Engineer: The target is an AsnC family transcriptional regulator from Paracoccus: MPDATDRRILRQLLADPGIANAELAERAGVTPASLWRRLERMRETGTIRATESRIDWRRLGYEVEVSLRFTLDKTDPRAFDDFIAAARRVPEVTEIQTFLGSVDLRLSVIARDMAHWQQIYRESILTLPHVTDSDALMLVSTIKDVQELPL

The starting binder is a nanobody: QVQLVESGGGLVQAGGSLRLSCAASGRTEDIRVMGWFRQAPGKERESVAAIVWFDGFTHYADSVKGRFTISRDNSKNTVYLQMNSLKPEDTAVYYCAAAVLRVSPEGGLDIYWGQGTQVTVSS

Modelled complex:
């Protein structure tokens, strides 16, 4: 049963699902060991999903991450399945999201550098099937100004 | 949908070596990263080493650099951890993990874990 400390942890996770454990422990006012035990209990009881993960791709040597949004030609009933199958075959694709809105799918793509990204884009992204529109957003890893707003 | 089977743990004297193995089965084509974590009593689970499955890039925790080597055998869908120059502080349960591509509204990767194998380094 979640106590007050567990609820603080959950609030921080809901607000920032990518938060590092060290920062999560600090914000929740617990030791790292206590945080791990509480998270494991919550996973065991189903309070949080046990399969969720965050990977710091930059630490693995991937300096570029691109978010790509796609709209497909939905007059072909195979459009989603064909696109997803093709996207799964791209080794550098690390997320595939599906939507019920104006955007149909979103991919995350990792690359070592800009040259590697350009190669992936040309060889693997431009060839994805059934695309009627796409938009690429470069994830800027050096985004921080010196000051962060408290909210 | 991915199963991980670990082996190779045991008791060893300080300065000795061990080799851990982890074989993956199931939907292995969706694996993006495999790695090793460890957890000593009373401590949080920590990353030890990771390998990017498709291109072989590796990462190591500072505490094991130069002593541990992660490698893979693509034909067997197996990852290895060669542990040399072992120290008493390396004593822990070692867990294999795999990050597997997921298609979902939430995004992200599914993480699968092995059952763990005990490594004990006596002084």
């Amino acid at each position: 049963m979640p106590d007050a400390t567990d609820r603080r942890i959950l609030r921080q996770l809901l607000a920032d699902p990518g938060i590092a454990n060290a920062e999560l422990a600090e914000r929740a006012g617990v030791t790292p060991a206590s945080l791990w035990r509480r998270l494991e209990r919550m996973r065991e009881t189903g309070t949080i999903r046990a399969t969720e993960s965050r990977i710091d791709w930059r630490r693995l040597g991937y300096e570029v991450e691109v978010s790509l949004r796609f709209t497909l030609d939905k007059t072909d009933p195979r459009a989603f399945d064909d696109f997803i199958a093709a996207a799964r075959r791209v080794p550098e694709v690390t997320e595939i999201q599906t939507f019920l809105g104006s955007v149909d799918l979103r991919l995350s793509v990792i690359a070592r550098d800009m040259a590697h990204w350009q190669q992936i884009y040309r060889e693997s992204i431009l060839t994805l099937p059934h695309v009627t529109d796409s938009d690429a957003l470069m994830l800027v890893s050096t985004i921080k100004d010196v000051q962060e707003l408290p909210l | 949908q991915v199963q991980l089977v670990e082996s190779g743990g045991g008791l060893v004297q300080a300065g000795g070596s061990l080799r851990l193995s982890c074989a993956a089965s199931g939907r292995t084509e969706d694996i993006r990263v495999m790695g090793w974590f460890r957890q000593a009593p009373g401590k949080e689970r920590e990353s030890v080493a990771a390998i990017v499955w498709f291109d072989g890039f590796t990462h190591y925790a500072d505490s094991v650099k130069g002593r541990f080597t992660i490698s893979r055998d693509n034909s067997k869908n197996t990852v290895y951890l060669q542990m040399n120059s072992l120290k008493p502080e390396d004593t822990a349960v070692y867990y294999c993990a795999a990050a597997v591509l997921r298609v979902s509204p939430e995004g992200g990767l599914d993480i699968y874990w092995g059952q763990g194998t005990q490594v004990t380094v006596s002084s």

Where does it sit?

Analyst: CDR1 meets the target around R88, CDR2 covers target L60, Y62 and R112, and CDR3 follows the target strand from T94 to T98. Numbering is sequential along each chain, not an antibody scheme. Every structure and binding outcome here is computed, and none is measured.

Engineer: How does binding shift, if at all, with D30E and E106K?

Analyst: It is predicted to shift downward. In CDR1, E30 keeps the salt bridge to target R88. In CDR3, E106 only grazes target R49 and Q97, while K106 makes a backbone hydrogen bond to Q97. Lysine near R49 may be unfavorable, but neither mutation is isolated.

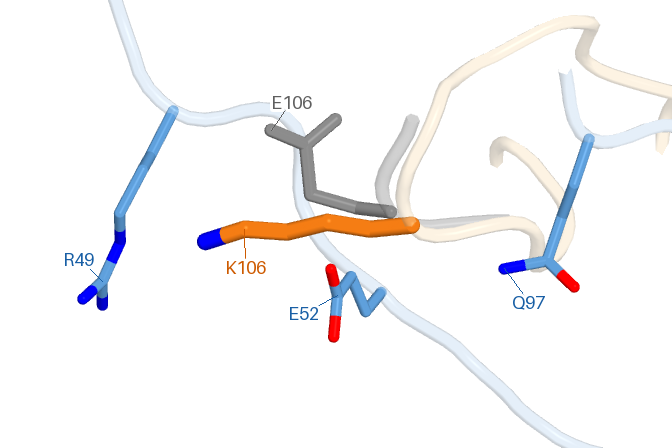
E106K near target R49, E52 and Q97, with the old side chain gray, the new orange and target residues blue. These views use one predicted model apiece and draw its polar contacts as dashes; the text follows the consensus of the predictions, so the two can differ.

Engineer: Will G107S let the binder engage more strongly?

Analyst: No, about as strongly in the prediction. This CDR3 glycine brushes target I96 and Q97; serine rests against Q97 without adding a hydrogen bond of its own. The start remains the incumbent, our best design so far.

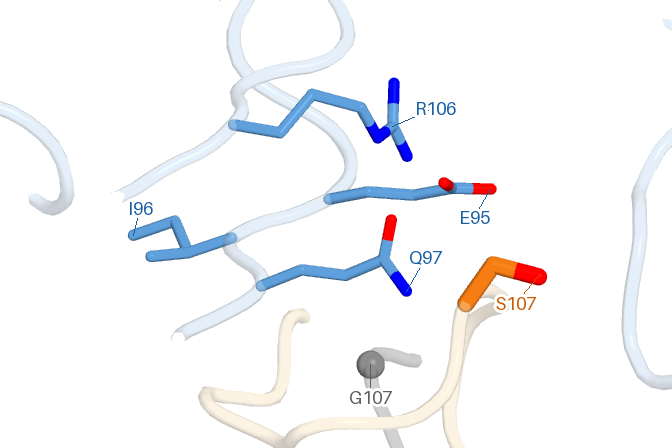
G107S beside target E95, I96, Q97 and R106.

Engineer: Do F57L and G108W reduce affinity?

Analyst: Yes, predicted affinity decreases. CDR2 position 57 trades target R112 for G61 and Y62. In CDR3, tryptophan lies against target E52, S53 and R54, but glycine's backbone hydrogen bond to target E95 disappears. Either change could be responsible.

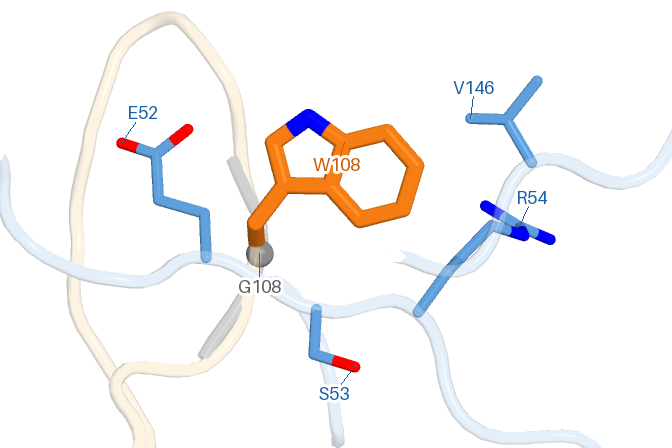
G108W with target E52, S53, R54 and V146.

Engineer: Could G107D with L109F boost binding?

Analyst: No, the pair is expected to reduce it. F109 extends leucine's contact with target I55 to W57 and T94, and bonds to the S53 backbone. However, D107 puts a negative charge near target E95, which may outweigh those gains.

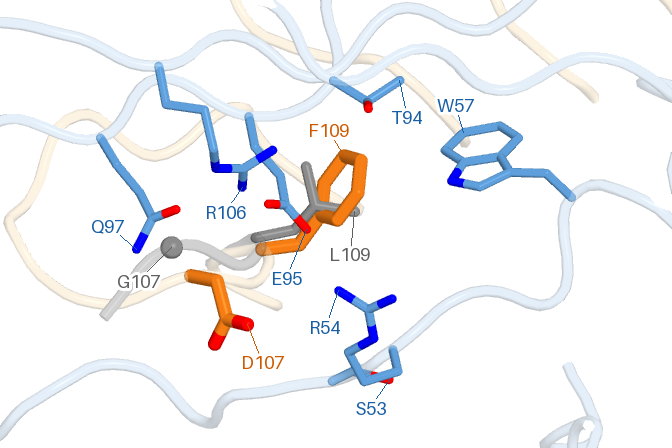
L109F and G107D among target S53, R54, W57, T94, E95, Q97 and R106.

Engineer: Can F57I with P105S be regarded as beneficial?

Analyst: Yes, it is predicted to help, and this variant becomes the incumbent. Isoleucine keeps phenylalanine's contact with target R112 and adds Y62, while CDR3's S105 retains proline's backbone hydrogen bond to target Q97. The branched side chain may fit better, though the credit cannot be divided.

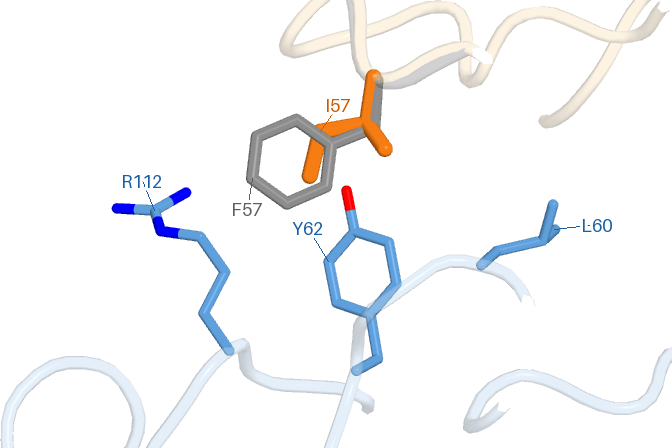
F57I against target L60, Y62 and R112.

Engineer: How does G107S shift binding on this background?

Analyst: Upward, by prediction, so it is carried forward. Where glycine skims target Q97, serine now hydrogen-bonds to target R54, and framework R45 gains a salt bridge to target E52. The same mutation was neutral earlier, so its value appears to depend on its surroundings.

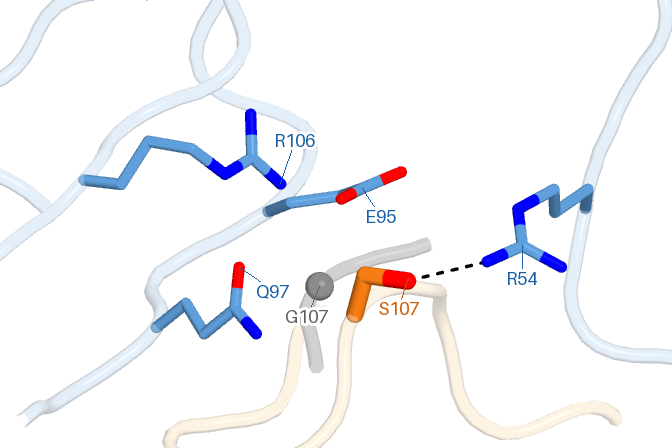
G107S with target R54, E95, Q97 and R106.

Engineer: Will E106K alone strengthen engagement?

Analyst: No, modelled engagement weakens. In this incumbent, E106 forms a salt bridge with target R49, which lysine cannot replace. The binder also repositions, and its R45 loses target W36 and E52. An acid seems to suit this spot.

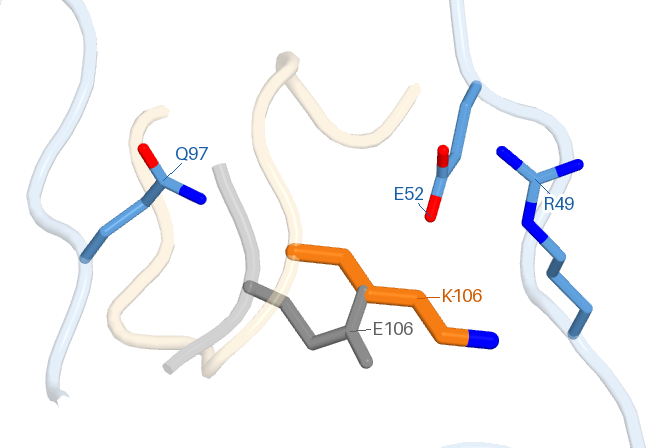
E106K near target R49, E52 and Q97.

Engineer: Do D55Y and Y112R reduce affinity?

Analyst: Yes, predicted affinity falls sharply. CDR2's D55 hydrogen-bonds to target Y62 and pairs with target R112; tyrosine exchanges both for bonds to target E92 and H116. Binder position 112, in CDR3, goes from no steady contact to grazing target E40 and E44. The lost charge pair is a plausible but unisolated cause.

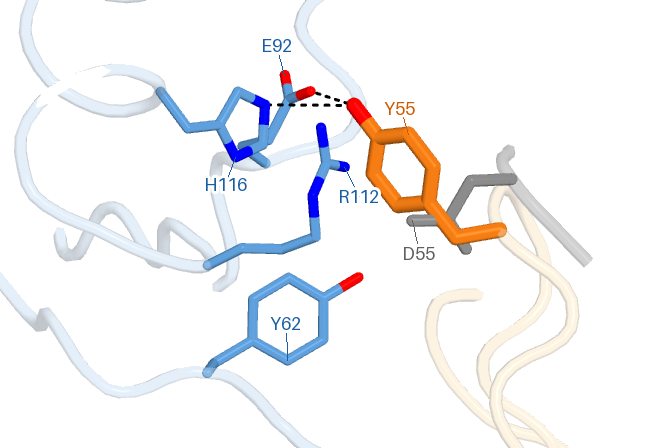
D55Y among target Y62, E92, R112 and H116.

Engineer: Could L101F boost binding?

Analyst: No, computed binding is far weaker. Both side chains at this CDR3 position touch target R88 and V93 through I96, but with phenylalanine the binder moves and its R45 loses its partners. The ring is probably too bulky for leucine's niche.

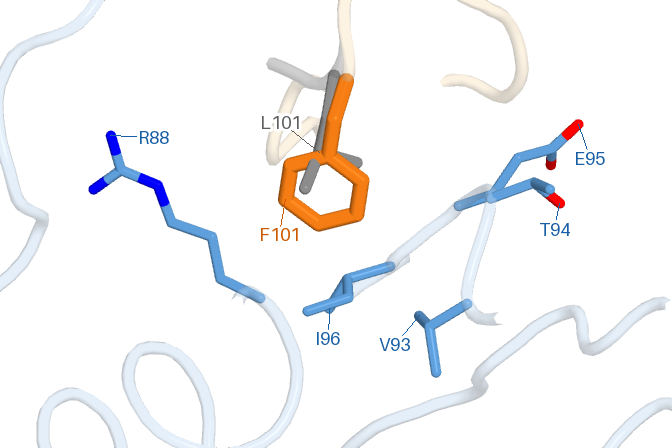
L101F against target R88, V93, T94, E95 and I96.

Engineer: Is D30E with Y112L beneficial?

Analyst: No, it is predicted to be strongly detrimental. E30 still pairs with target R88, and neither tyrosine nor leucine at binder 112 steadily touches the target, so these contacts don't explain the drop. Elsewhere, binder E29 and R45 lose salt bridges, hinting at an indirect effect.

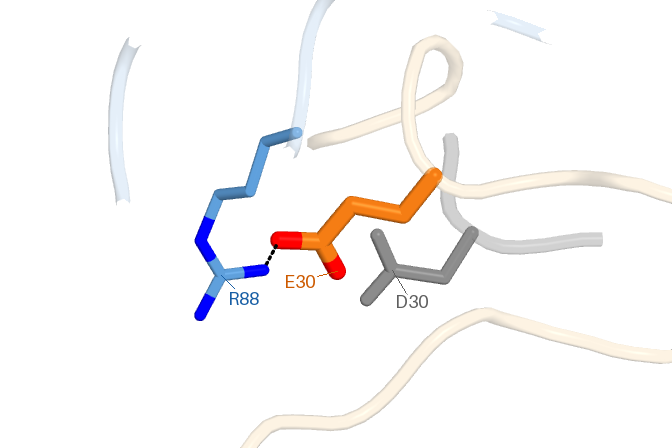
D30E beside target R88.

Engineer: Which way does V33L shift binding?

Analyst: Upward in the model, giving a new incumbent. This CDR1 valine touches target W57 and L60; leucine keeps both and reaches I55 too. Its extra carbon probably fills the hydrophobic patch more completely.

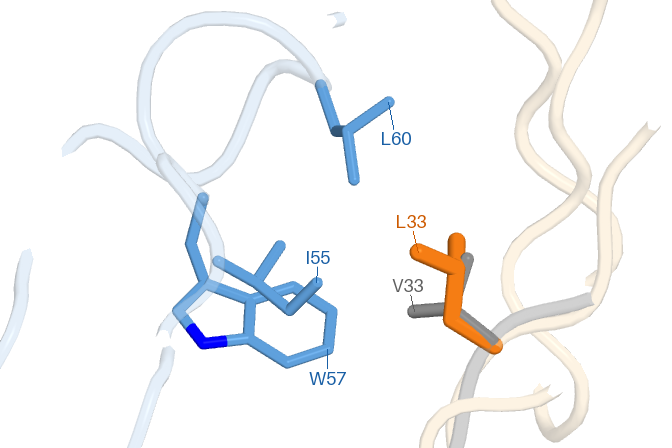
V33L against target I55, W57 and L60.

Engineer: Will R32T make engagement stronger?

Analyst: No, it is predicted to be much weaker. CDR1's R32 hydrogen-bonds to the target backbone at R88, V90, P91 and V93, whereas threonine merely brushes target W57. Arginine's reach and spread of hydrogen-bond donors appear essential to that network.

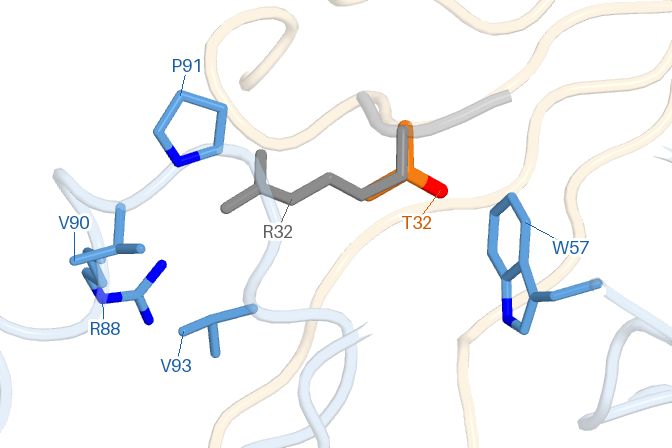
R32T with target W57, R88, V90, P91 and V93.

Engineer: Do R32Y and I57Y reduce affinity?

Analyst: Yes, it is expected to drop steeply. The complex cannot be placed reliably, so the new contacts are unknown. Losing R32 fits the threonine result, though replacing I57, which lies against target Y62 and R112, may contribute.

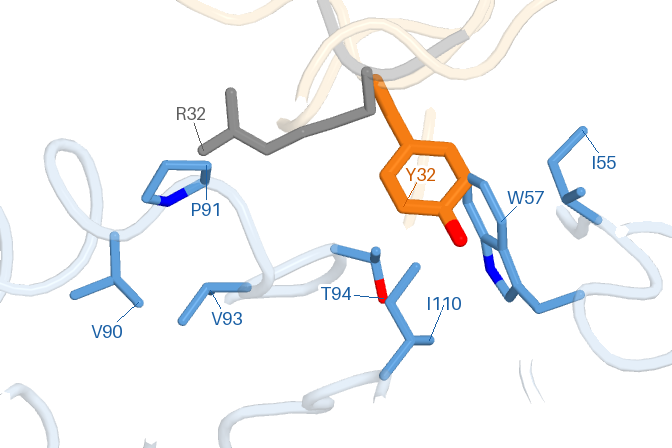
R32Y laid onto the earlier design's pose, near target I55, W57, V90, P91, V93, T94 and I110.

Engineer: Could L101Q with S107K boost binding?

Analyst: No, predicted binding declines. Glutamine keeps much of leucine's contact and hydrogen-bonds to the target's V93 backbone. Lysine gives up serine's bond to target R54 and sits near both R54 and R106, suggesting repulsion. The binder also shifts, losing framework contacts with target W36.

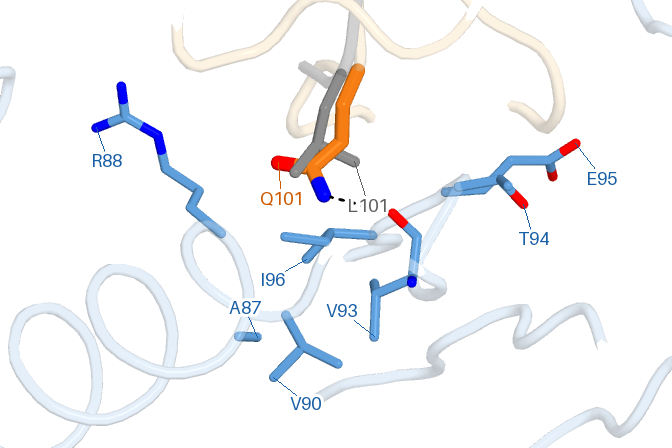
L101Q among target A87, R88, V90, V93, T94, E95 and I96.

Engineer: Can S105Q be regarded as beneficial?

Analyst: No, it is predicted to be inconsequential, so serine stays. Proline, serine and glutamine all bond to target Q97 through the backbone, which may explain the tolerance.

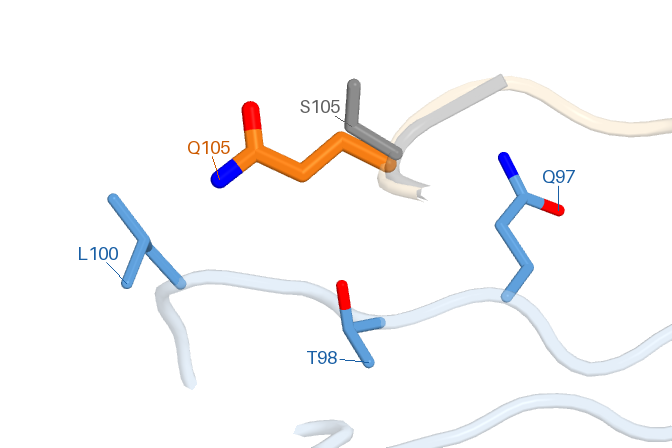
S105Q near target Q97, T98 and L100.

Engineer: How does binding shift with E106L and D110S?

Analyst: The predicted shift is downward. Leucine forfeits the salt bridge to target R49, and binder S107 loses target R54. CDR3 position 110 goes from no steady contact to skimming target A50 and T51. This agrees with a preference for acid at 106, without isolating it.

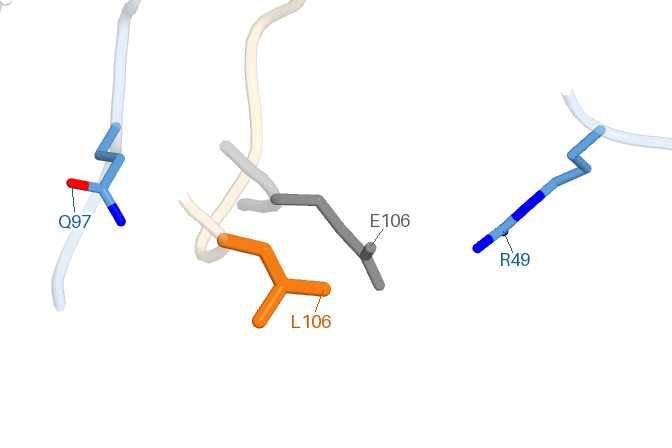
E106L near target R49 and Q97.

Engineer: Will V103I and L109P strengthen engagement?

Analyst: No, computed engagement weakens. In CDR3, I103 keeps valine's contact with target I96 but loses I84. Proline lacks an amide hydrogen, and leucine's backbone bond to target S53 disappears, along with its T94 contact. Neighboring bonds to target Q97, T98 and R54 also go, suggesting a distorted loop.

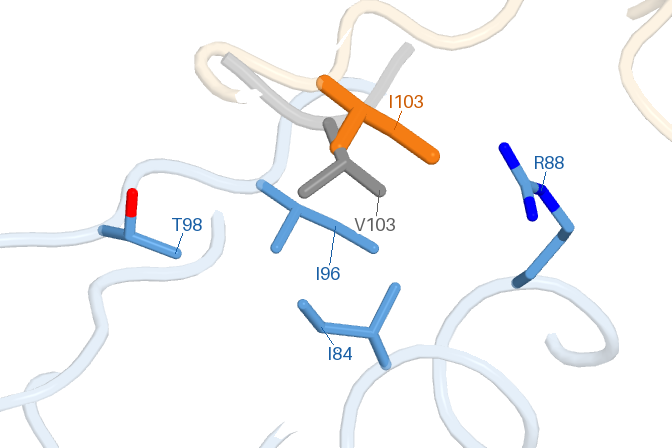
V103I with target I84, R88, I96 and T98.

Engineer: Which design is best overall?

Analyst: The incumbent carrying V33L, F57I, P105S and G107S. Its interface is confidently modelled, and it is predicted to bind far better than the start: QVQLVESGGGLVQAGGSLRLSCAASGRTEDIRLMGWFRQAPGKERESVAAIVWFDGITHYADSVKGRFTISRDNSKNTVYLQMNSLKPEDTAVYYCAAAVLRVSSESGLDIYWGQGTQVTVSS

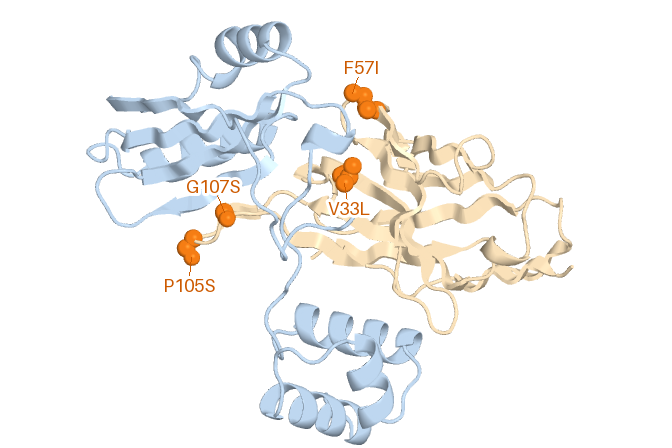
The final complex, with the target pale blue, the binder pale orange and side chains that differ from the start as orange spheres.

Engineer: What does this target want from a binder?

Analyst: The predictions favor arginine at binder 32 to grip the target backbone from R88 to V93, leucine at 33 for the I55, W57 and L60 patch, and leucine at 101 beside the target strand. They favor glutamate at 106 facing target R49 and, in the improved background, serine at 107 facing R54. Evidence from paired mutations, which is less certain, supports aspartate at 55 and isoleucine at 57 against target Y62 and R112, and keeping binder D30 and Y112. Position 105 accepts serine or glutamine.

They argue against replacing R32, an aromatic ring at 101 and lysine at 106. More tentatively, they disfavor charge at 107, and tryptophan at 108 or proline at 109, where CDR3's backbone bonds to the target.